# Recognition of an IrrE N-terminal-like domain by a nanobody

An arginine projects from a helix of the IrrE N-terminal-like domain-containing protein from Planococcaceae, offering a positive charge amid aromatic and aliphatic side chains. This protein is the target, and the binder is a 122-residue nanobody. All structures and binding outcomes described here come from computation, not measurement.

Target sequence: MTRTYNNIEEYITQFLSRLGIYYPHQLNAEDIASRLGLGIYYLPFESMFIDGNFFIDIRKNDAEQWEDFGHELCHALWHAGDQAIIPISMRDYQEWKADNFAQHLCIPTFMLDRLEMPNTDKRAIWLIVETFGVTWEFAEKRLRQYMQNLMYR

Starting nanobody: QVQLQESGGGLVQAGGSLRLSCAVSGSIFSLSFLDWYRQAPGKQRELVASLLSARITIYADSVKGRFTITRDNAKNTVYLQMNSLKPEDTAVYYCHADDRADFFSDDPEEYWGQGTQVTVSS

Predicted starting complex, target first:
């Protein structure tokens, strides 16, 4: 069986489709939280998700806040337990999963597939930053993942 | 391999209630999305309700406040409670599941039940 998308790419596609989100301009933390029936608040402490509410660190810039939202959304979807009572190795796995989820939620593969990607890395990263409202380092990491996965499709 | 079997459909008068069940063979914990879709004659299949996680649900606007999706992990069963039914709710209802969220899944597939007919008479 030949796979077009890997598991997280397919999950994000199906997740966003259920929310009616198909284009980069629809990627907005407040709109997504609203569509999920969840609260969102901006406060001066480290971002977290508790009891159906996102708390996003207001001390960060807009792009970093968007990335934090993606990270915390993963916790809202899969990591419902108290992380203080699970093994440290399980906690590290959950954080890795949340970081990877954030990369794919904020920069979905099916939306990247529709872009006319420049053939130089710097211009491609710049396009991703402008299109998806993320930081340079975040876009660079995602581009490397995307190009590696595209080569092996 | 996951298999889905719907039950609980039937004929009901407008304003009535039905509860659909979807028995899931295999582990329900490995499934990323648990959904109900419906297809009325001559219409496209549409999403009715989705369990995006244990605690997060979404609904089509046409059914909000009337339908509730739940799961019973002990019974490996997903339910759709349908209240205040209208003739417009008449359709074949399909259970749907998707296991593509787990990086370690050996069989990342989507699964459909065969459907159960719901008919709401005026």
């Amino acid at each position: 069986m030949t796979r077009t998308y890997n598991n997280i790419e397919e999950y994000i596609t199906q997740f966003l489709s259920r929310l009616g989100i198909y284009y980069p301009h629809q990627l907005n933390a407040e709109d997504i939280a609203s569509r999920l029936g969840l609260g969102i608040y901006y406060l001066p402490f480290e971002s977290m998700f508790i009891d159906g509410n996102f708390f996003i660190d207001i001390r960060k810039n807009d792009a970093e806040q968007w990335e934090d939202f993606g990270h915390e959304l993963c916790h809202a979807l899969w990591h419902a337990g108290d992380q203080a009572i699970i093994p440290i190795s399980m906690r590290d796995y959950q954080e890795w999963k949340a970081d990877n989820f954030a990369q794919h939620l904020c920069i979905p593969t099916f939306m990247l597939d529709r872009l006319e990607m420049p053939n130089t890395d710097k211009r491609a990263i710049w396009l991703i930053v402008e299109t998806f409202g993320v930081t340079w380092e975040f876009a660079e990491k995602r581009l490397r993942q995307y190009m590696q996965n595209l080569m092996y499709r | 391999q996951v298999q889905l079997q719907e039950s609980g459909g039937g004929l009901v008068q407008a304003g009535g209630s039905l509860r659909l069940s979807c028995a899931v063979s295999g582990s329900i914990f490995s499934l990323s999305f648990l959904d109900w879709y419906r297809q009325a004659p001559g219409k496209q299949r549409e999403l009715v309700a989705s369990l995006l996680s244990a605690r997060i649900t979404i609904y089509a606007d046409s059914v909000k406040g009337r339908f509730t999706i739940t799961r019973d992990n002990a019974k490996n069963t997903v339910y759709l409670q349908m209240n205040s039914l209208k003739p417009e709710d008449t359709a074949v209802y399909y259970c749907h599941a998707d296991d593509r969220a787990d990086f370690f899944s050996d069989d990342p597939e989507e699964y459909w039940g065969q459907g159960t007919q719901v008919t709401v008479s005026s």

Residues are numbered sequentially along each chain, without an antibody numbering scheme. At the outset, that arginine, target Arg18, forms a salt bridge with the nanobody's Asp35 and touches its Phe33, Leu47 and Ile58. CDR2 covers target Phe15, Leu36 and Leu77, while CDR3 reaches target Ile8, Glu10 and Tyr11. Each design mutates the working design, the best nanobody so far, and is compared with it.

1. Arg100→Tyr + Phe103→Leu, in CDR3, has a positive predicted effect. Position 100 trades its salt bridge with target Glu10 for contact with Tyr11 and a backbone hydrogen bond to Asn7. Leu103 keeps target Ile8, adds a main-chain hydrogen bond to it, and reaches Tyr11, Trp78 and Lys97. The broader packing plausibly outweighs the lost charge pair, and both mutations enter the working design.

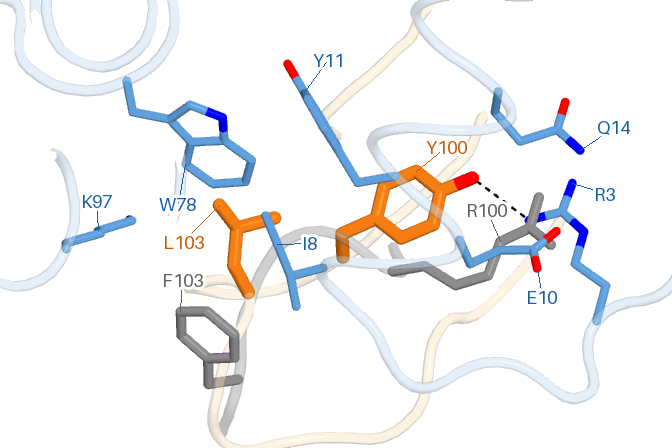
Arg100→Tyr and Phe103→Leu near target Ile8, Glu10, Tyr11 and Trp78, with old side chains gray, new ones orange and target residues blue. Throughout, dashed lines are the polar contacts of just the one model drawn; the text goes by what most predictions agree on, which may be fewer bonds.

2. For Leu52→Ile + Asp102→Lys + Phe104→Tyr, the predicted effect is strongly negative. CDR2's Ile52 retains target Phe15 and Arg18, but the pose shifts. Position 102 loses its hydrogen bond to target Tyr93, position 104 leaves Ile8, Trp96, Lys97 and Asn100, and the nanobody's Leu103 releases Ile8 and Tyr11. The mutations, whose individual roles are unresolved, are discarded.

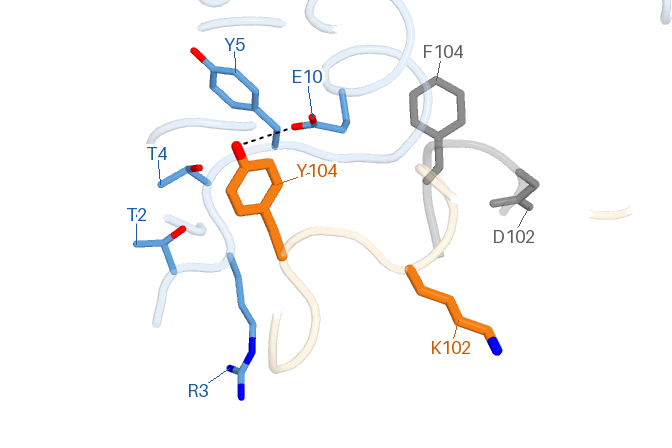
Asp102→Lys and Phe104→Tyr near target Arg3, Tyr5 and Glu10, with the old binder laid onto the new pose.

3. Phe104→Met alone gives a positive predicted effect. Methionine keeps only target Trp96 of the ring's former partners, and the nanobody's Leu103 loses its main-chain bond to target Ile8. These losses do not explain the gain, though a flexible chain may fit beside tryptophan more easily. Met104 is carried forward.

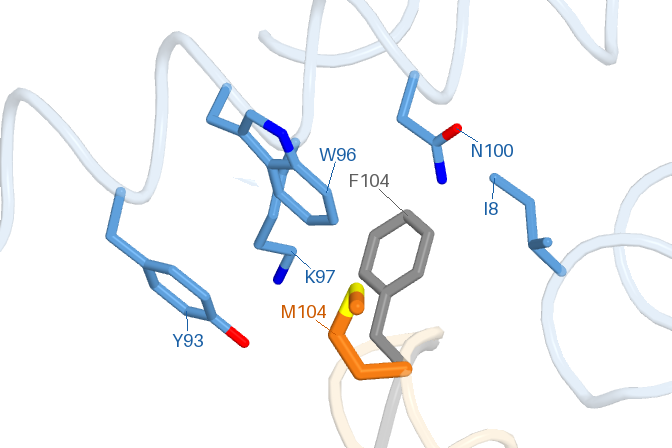
Phe104→Met with target Ile8, Trp96, Lys97 and Asn100.

4. With Leu103→Tyr, the predicted effect is negative. The ring reaches target Asn7, Trp96 and Lys97 but leaves Tyr11, while the nanobody's Tyr100 loses its hold on Asn7. The larger side chain appears to disturb the loop, so leucine stays.

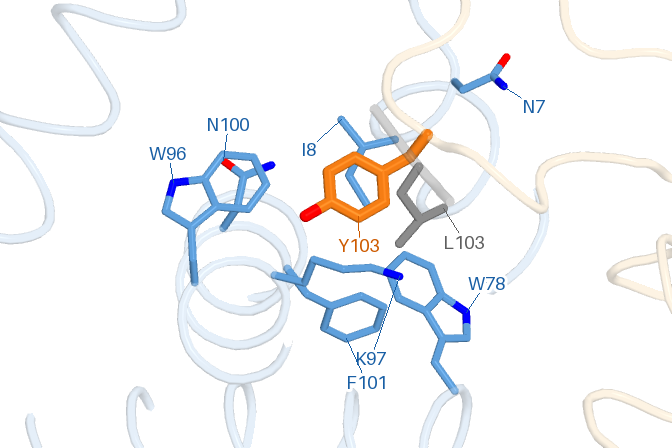
Leu103→Tyr among target Asn7, Ile8, Trp78 and Trp96.

5. Tyr100→Asn + Ala101→Ile + Asp106→Asn has a large negative predicted effect. Asn100 holds none of the tyrosine's contacts with target Asn7, Glu10, Tyr11 and Gln14. Ile101 picks up Asn7 and Tyr11, and position 106 remains marginal, but the nanobody's Ser105 loses its main-chain bond to Asn7. Removing the ring is a likely, unproven cause; the working design stands.

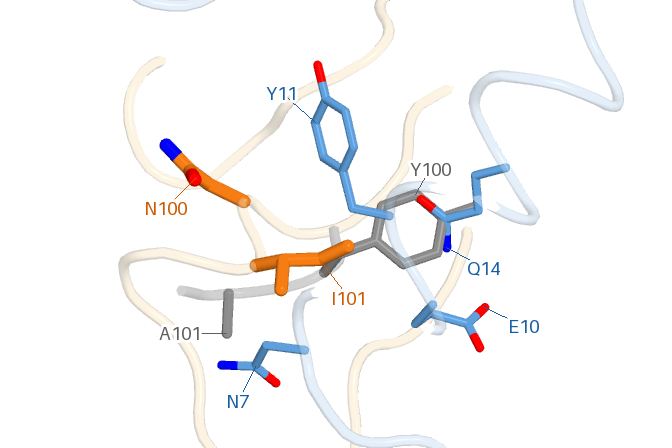
Tyr100→Asn and Ala101→Ile near target Asn7, Glu10, Tyr11 and Gln14, with the old binder superposed on the new pose.

6. The predicted effect of Asp98→Glu + Ser105→Gly + Pro108→Ala is positive. The longer Glu98 keeps a salt bridge with target Arg18 and also reaches Gln14. Gly105 retains the main-chain bond to target Asn7, and Ala108, which has the amide hydrogen that proline lacks, gains a backbone bond to the same residue. The nanobody's Leu103 regains its bond to target Ile8. All three mutations are adopted, with the credit undivided.

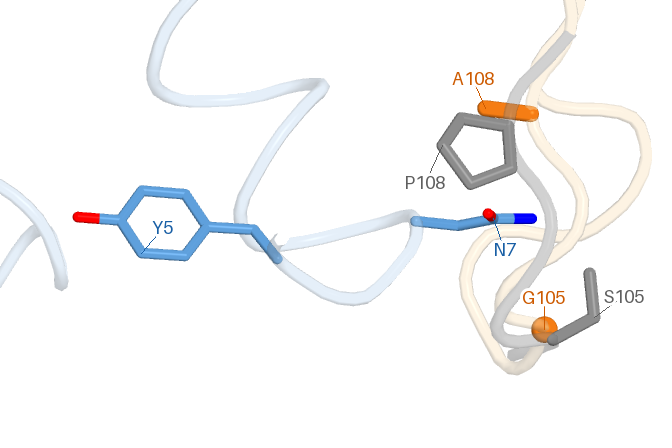
Ser105→Gly and Pro108→Ala beside target Tyr5 and Asn7.

7. Ala101→Gly + Leu103→Phe + Met104→Phe produces a negative predicted effect. Gly101 has no lasting contact, and Phe104 meets target Trp96 as methionine did. Phe103 gains target Lys97 but, like tyrosine there, misses Tyr11. This suggests again that rings suit these positions less well, and the set is dropped.

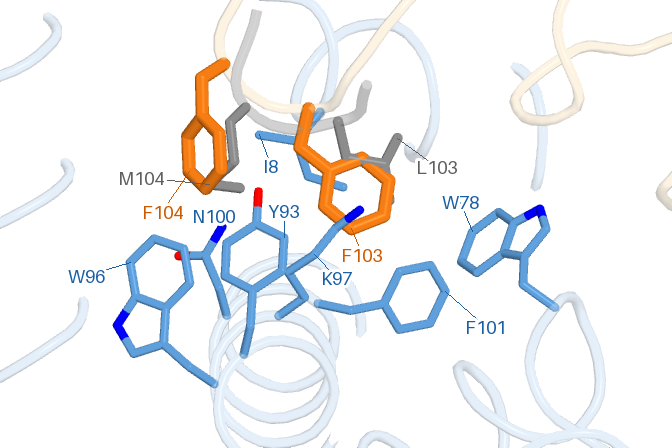
Leu103→Phe and Met104→Phe near target Ile8, Trp78, Trp96 and Phe101.

8. Leu34→Met + Ala54→Pro is neutral in predicted effect. Neither position, in CDR1 and CDR2 respectively, engages the target steadily before or after. The working design is unchanged.

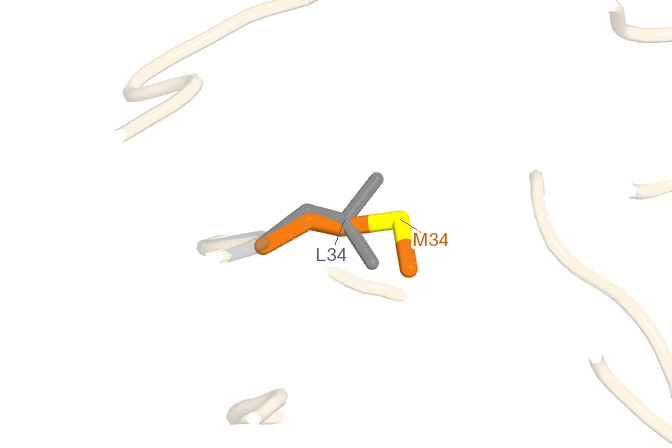
Leu34→Met, with no target residue near enough to draw.

9. For Asp35→Tyr + Ile56→Val + Asp102→Glu, the predicted effect is sharply negative. No reliable binding arrangement emerges, so new contacts cannot be described. Previously, Asp35 paired with target Arg18, Ile56 touched Leu36, and Asp102 made a backbone bond to Asn7. Losing the charge at 35 is one plausible cause, and nothing is kept.

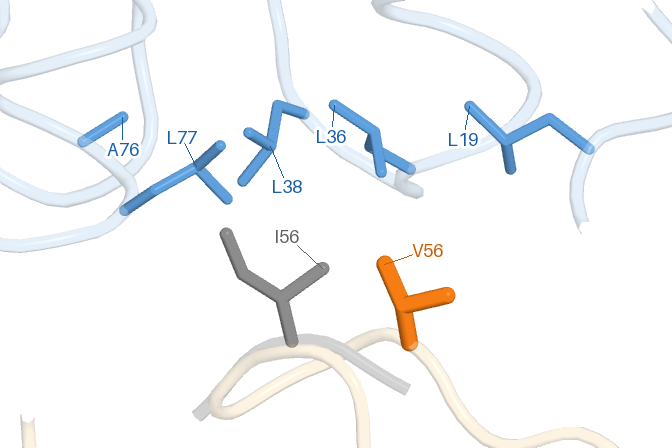
Ile56→Val near target Leu19, Leu36, Leu38 and Leu77.

10. Ser32→Lys + Ile56→Trp + Asp106→Pro has a negative predicted effect. Lys32 keeps target Tyr11 and Trp78, but Trp56 meets Leu38 instead of Leu36, and Pro106 loses Asn6 while still bonding to Asn7. The nanobody's Leu52 and Ile58 both leave target Arg18, perhaps displaced by the bulky tryptophan. The set is rejected.

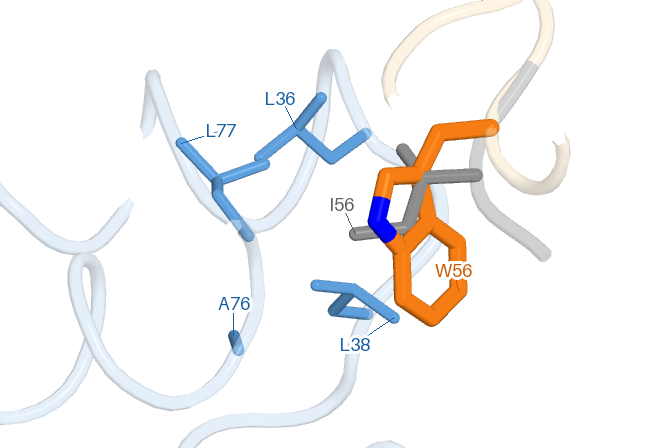
Ile56→Trp beside target Leu36, Leu38, Ala76 and Leu77.

11. Asp35→Phe + Leu52→Ile + Asp106→Thr brings a strongly negative predicted effect. The model cannot place the nanobody with confidence. The original residues contacted target Arg18, Phe15, Asn6 and Asn7. An uncharged ring again replaces the acid at 35, but Ile52 also featured in design 2, so either may contribute. None is retained.

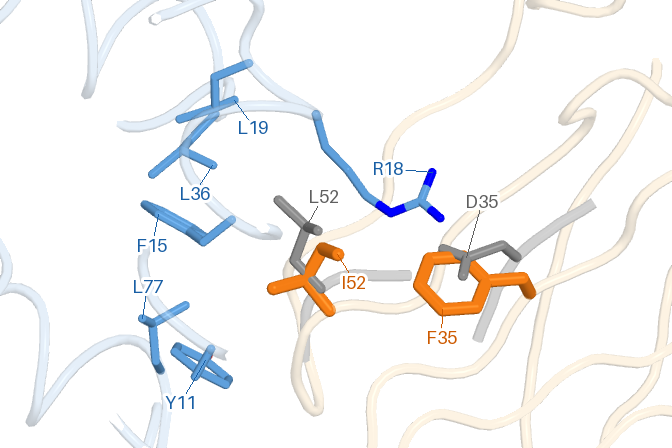
Asp35→Phe and Leu52→Ile near target Tyr11, Phe15 and Arg18.

12. With Ser30→Arg + Leu34→Met, the predicted effect is negligible. Both CDR1 positions remain without stable target contacts, so the added charge apparently finds no partner. Neither mutation is adopted.

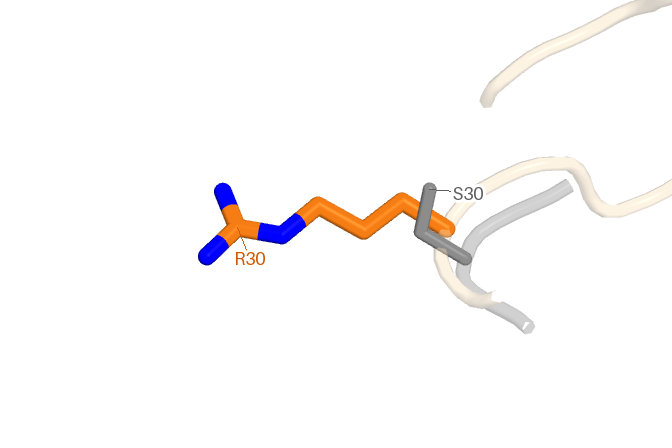
Ser30→Arg, too far from the target for any of its residues to appear.

13. Ser30→Arg + Ala54→Pro has a neutral predicted effect. Both sites stay off the interface, and the nanobody's Tyr100 loses its backbone bond to target Asn7 at no evident cost. The working design remains.

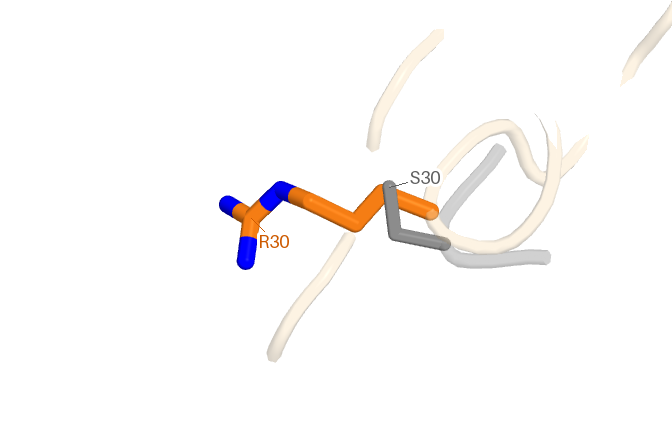
Ser30→Arg, with no target residue in drawing range.

14. The predicted effect of Leu31→Phe + Ala54→Pro is neutral. Previously unengaged, position 31 now meets target Tyr11 and Trp78, and position 54 meets Trp78. Meanwhile the nanobody's Glu98 loses target Gln14, and its Leu103 loses Phe101. Gains and losses may cancel, and the pair is set aside.

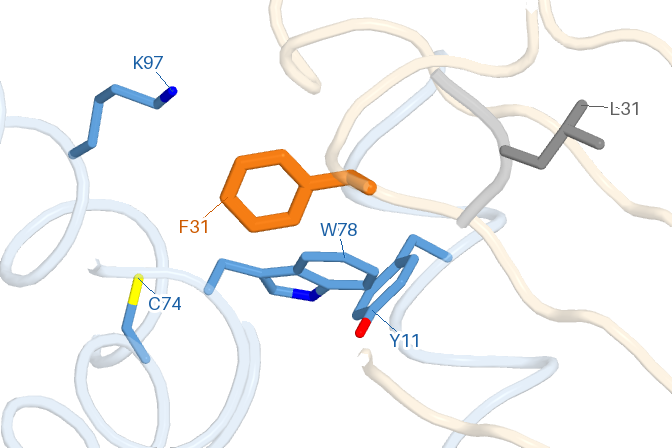
Leu31→Phe near target Tyr11, Trp78 and Lys97, with the old binder overlaid on the new pose.

15. Leu34→Met by itself has no appreciable predicted effect. The position still makes no steady contact. Some contacts with target Asn7, Arg18 and Phe101 lapse elsewhere, suggesting that they are individually marginal. Leu34 stays.

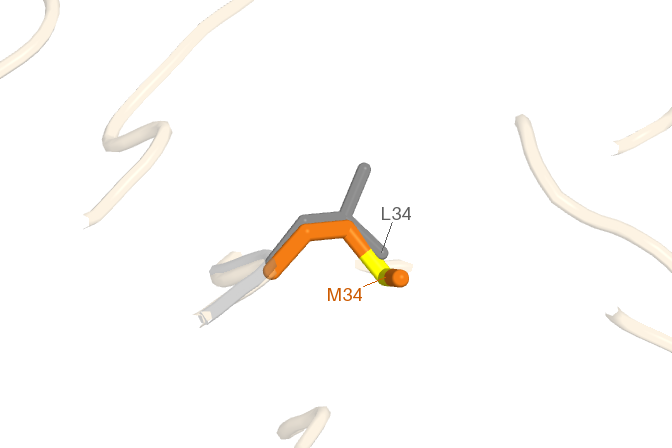
Leu34→Met, shown without target residues because none lies close.

16. For Tyr100→Leu + Asp106→Glu, the predicted effect is negative. Leu100 keeps target Asn7, Glu10 and Tyr11 but loses Trp78, and both mutated positions lose backbone bonds to Asn7. The nanobody's Glu98 also parts from target Arg18 and lies near Glu10, where like charges would repel. Both mutations are discarded.

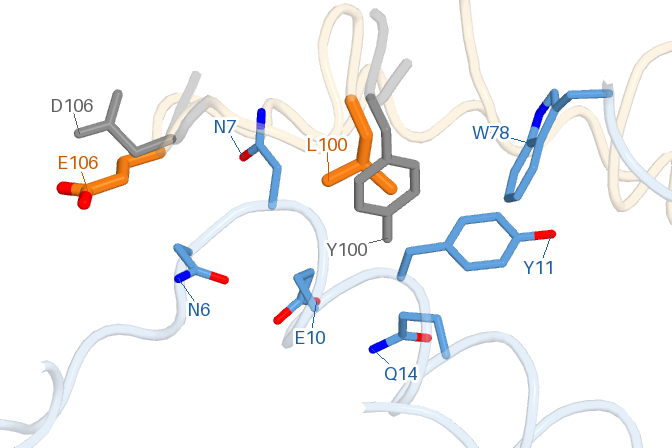
Tyr100→Leu and Asp106→Glu with target Asn6, Asn7, Glu10, Tyr11 and Trp78.

17. Ala101→Gly + Gly105→Ser is neutral in predicted effect. Position 101 only grazes the target, and Ser105 keeps the main-chain bond to target Asn7 while adding a side-chain bond, though the nanobody's Asp102 loses its bond there. Either small residue seems acceptable at 105. The working design is kept.

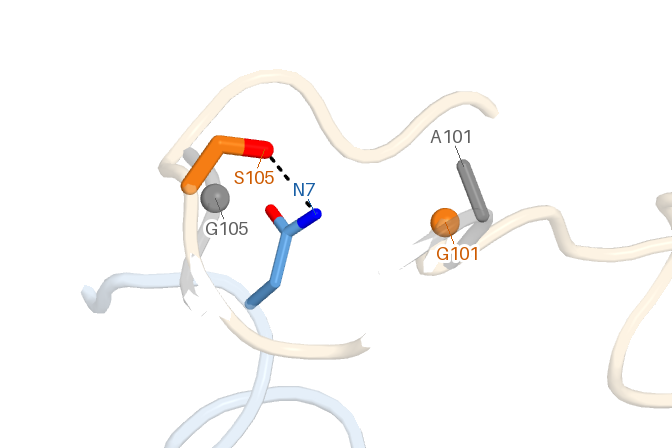
Ala101→Gly and Gly105→Ser beside target Asn7.

The best overall is design 6, carrying Asp98→Glu + Arg100→Tyr + Phe103→Leu + Phe104→Met + Ser105→Gly + Pro108→Ala, all in CDR3. Its predicted binding is far better than that of the starting nanobody, and its interface is modelled with confidence.

Final nanobody: QVQLQESGGGLVQAGGSLRLSCAVSGSIFSLSFLDWYRQAPGKQRELVASLLSARITIYADSVKGRFTITRDNAKNTVYLQMNSLKPEDTAVYYCHAEDYADLMGDDAEEYWGQGTQVTVSS

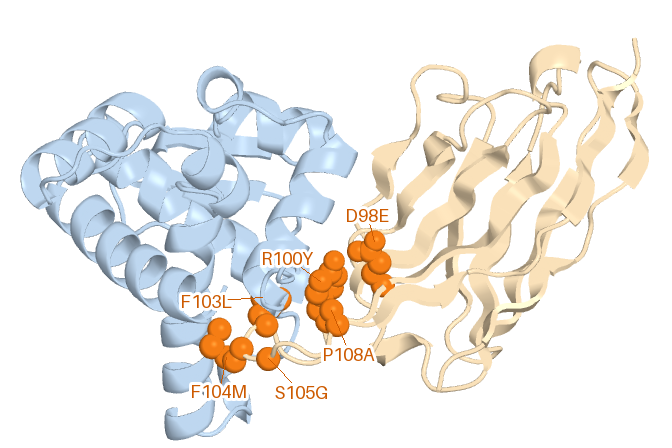
The final complex, with the target pale blue, the nanobody pale orange and side chains that differ from the start as orange spheres.

The predictions favor a binder that meets target Arg18 with acids at 35 and 98 and surrounds it with nonpolar side chains at 33, 47, 52 and 58. Aliphatic residues at 52, 56 and 58 cover target Phe15, Leu19 and Leu36. In CDR3, they favor tyrosine at 100 against target Tyr11 and Trp78, leucine at 103 against Ile8, Tyr11, Trp78 and Phe101, and methionine at 104 beside Trp96. The rest of that loop supplies backbone hydrogen bonds to target Asn7, with small residues at 105 and 108.

The clearest things to avoid, each tested singly, are tyrosine at 103 and phenylalanine at 104. Rings at 35, isoleucine at 52, tryptophan at 56 and smaller residues at 100 are also disfavored, though only as parts of combined changes. The mutations tried at 30, 31, 34 and 54 offer no predicted gain.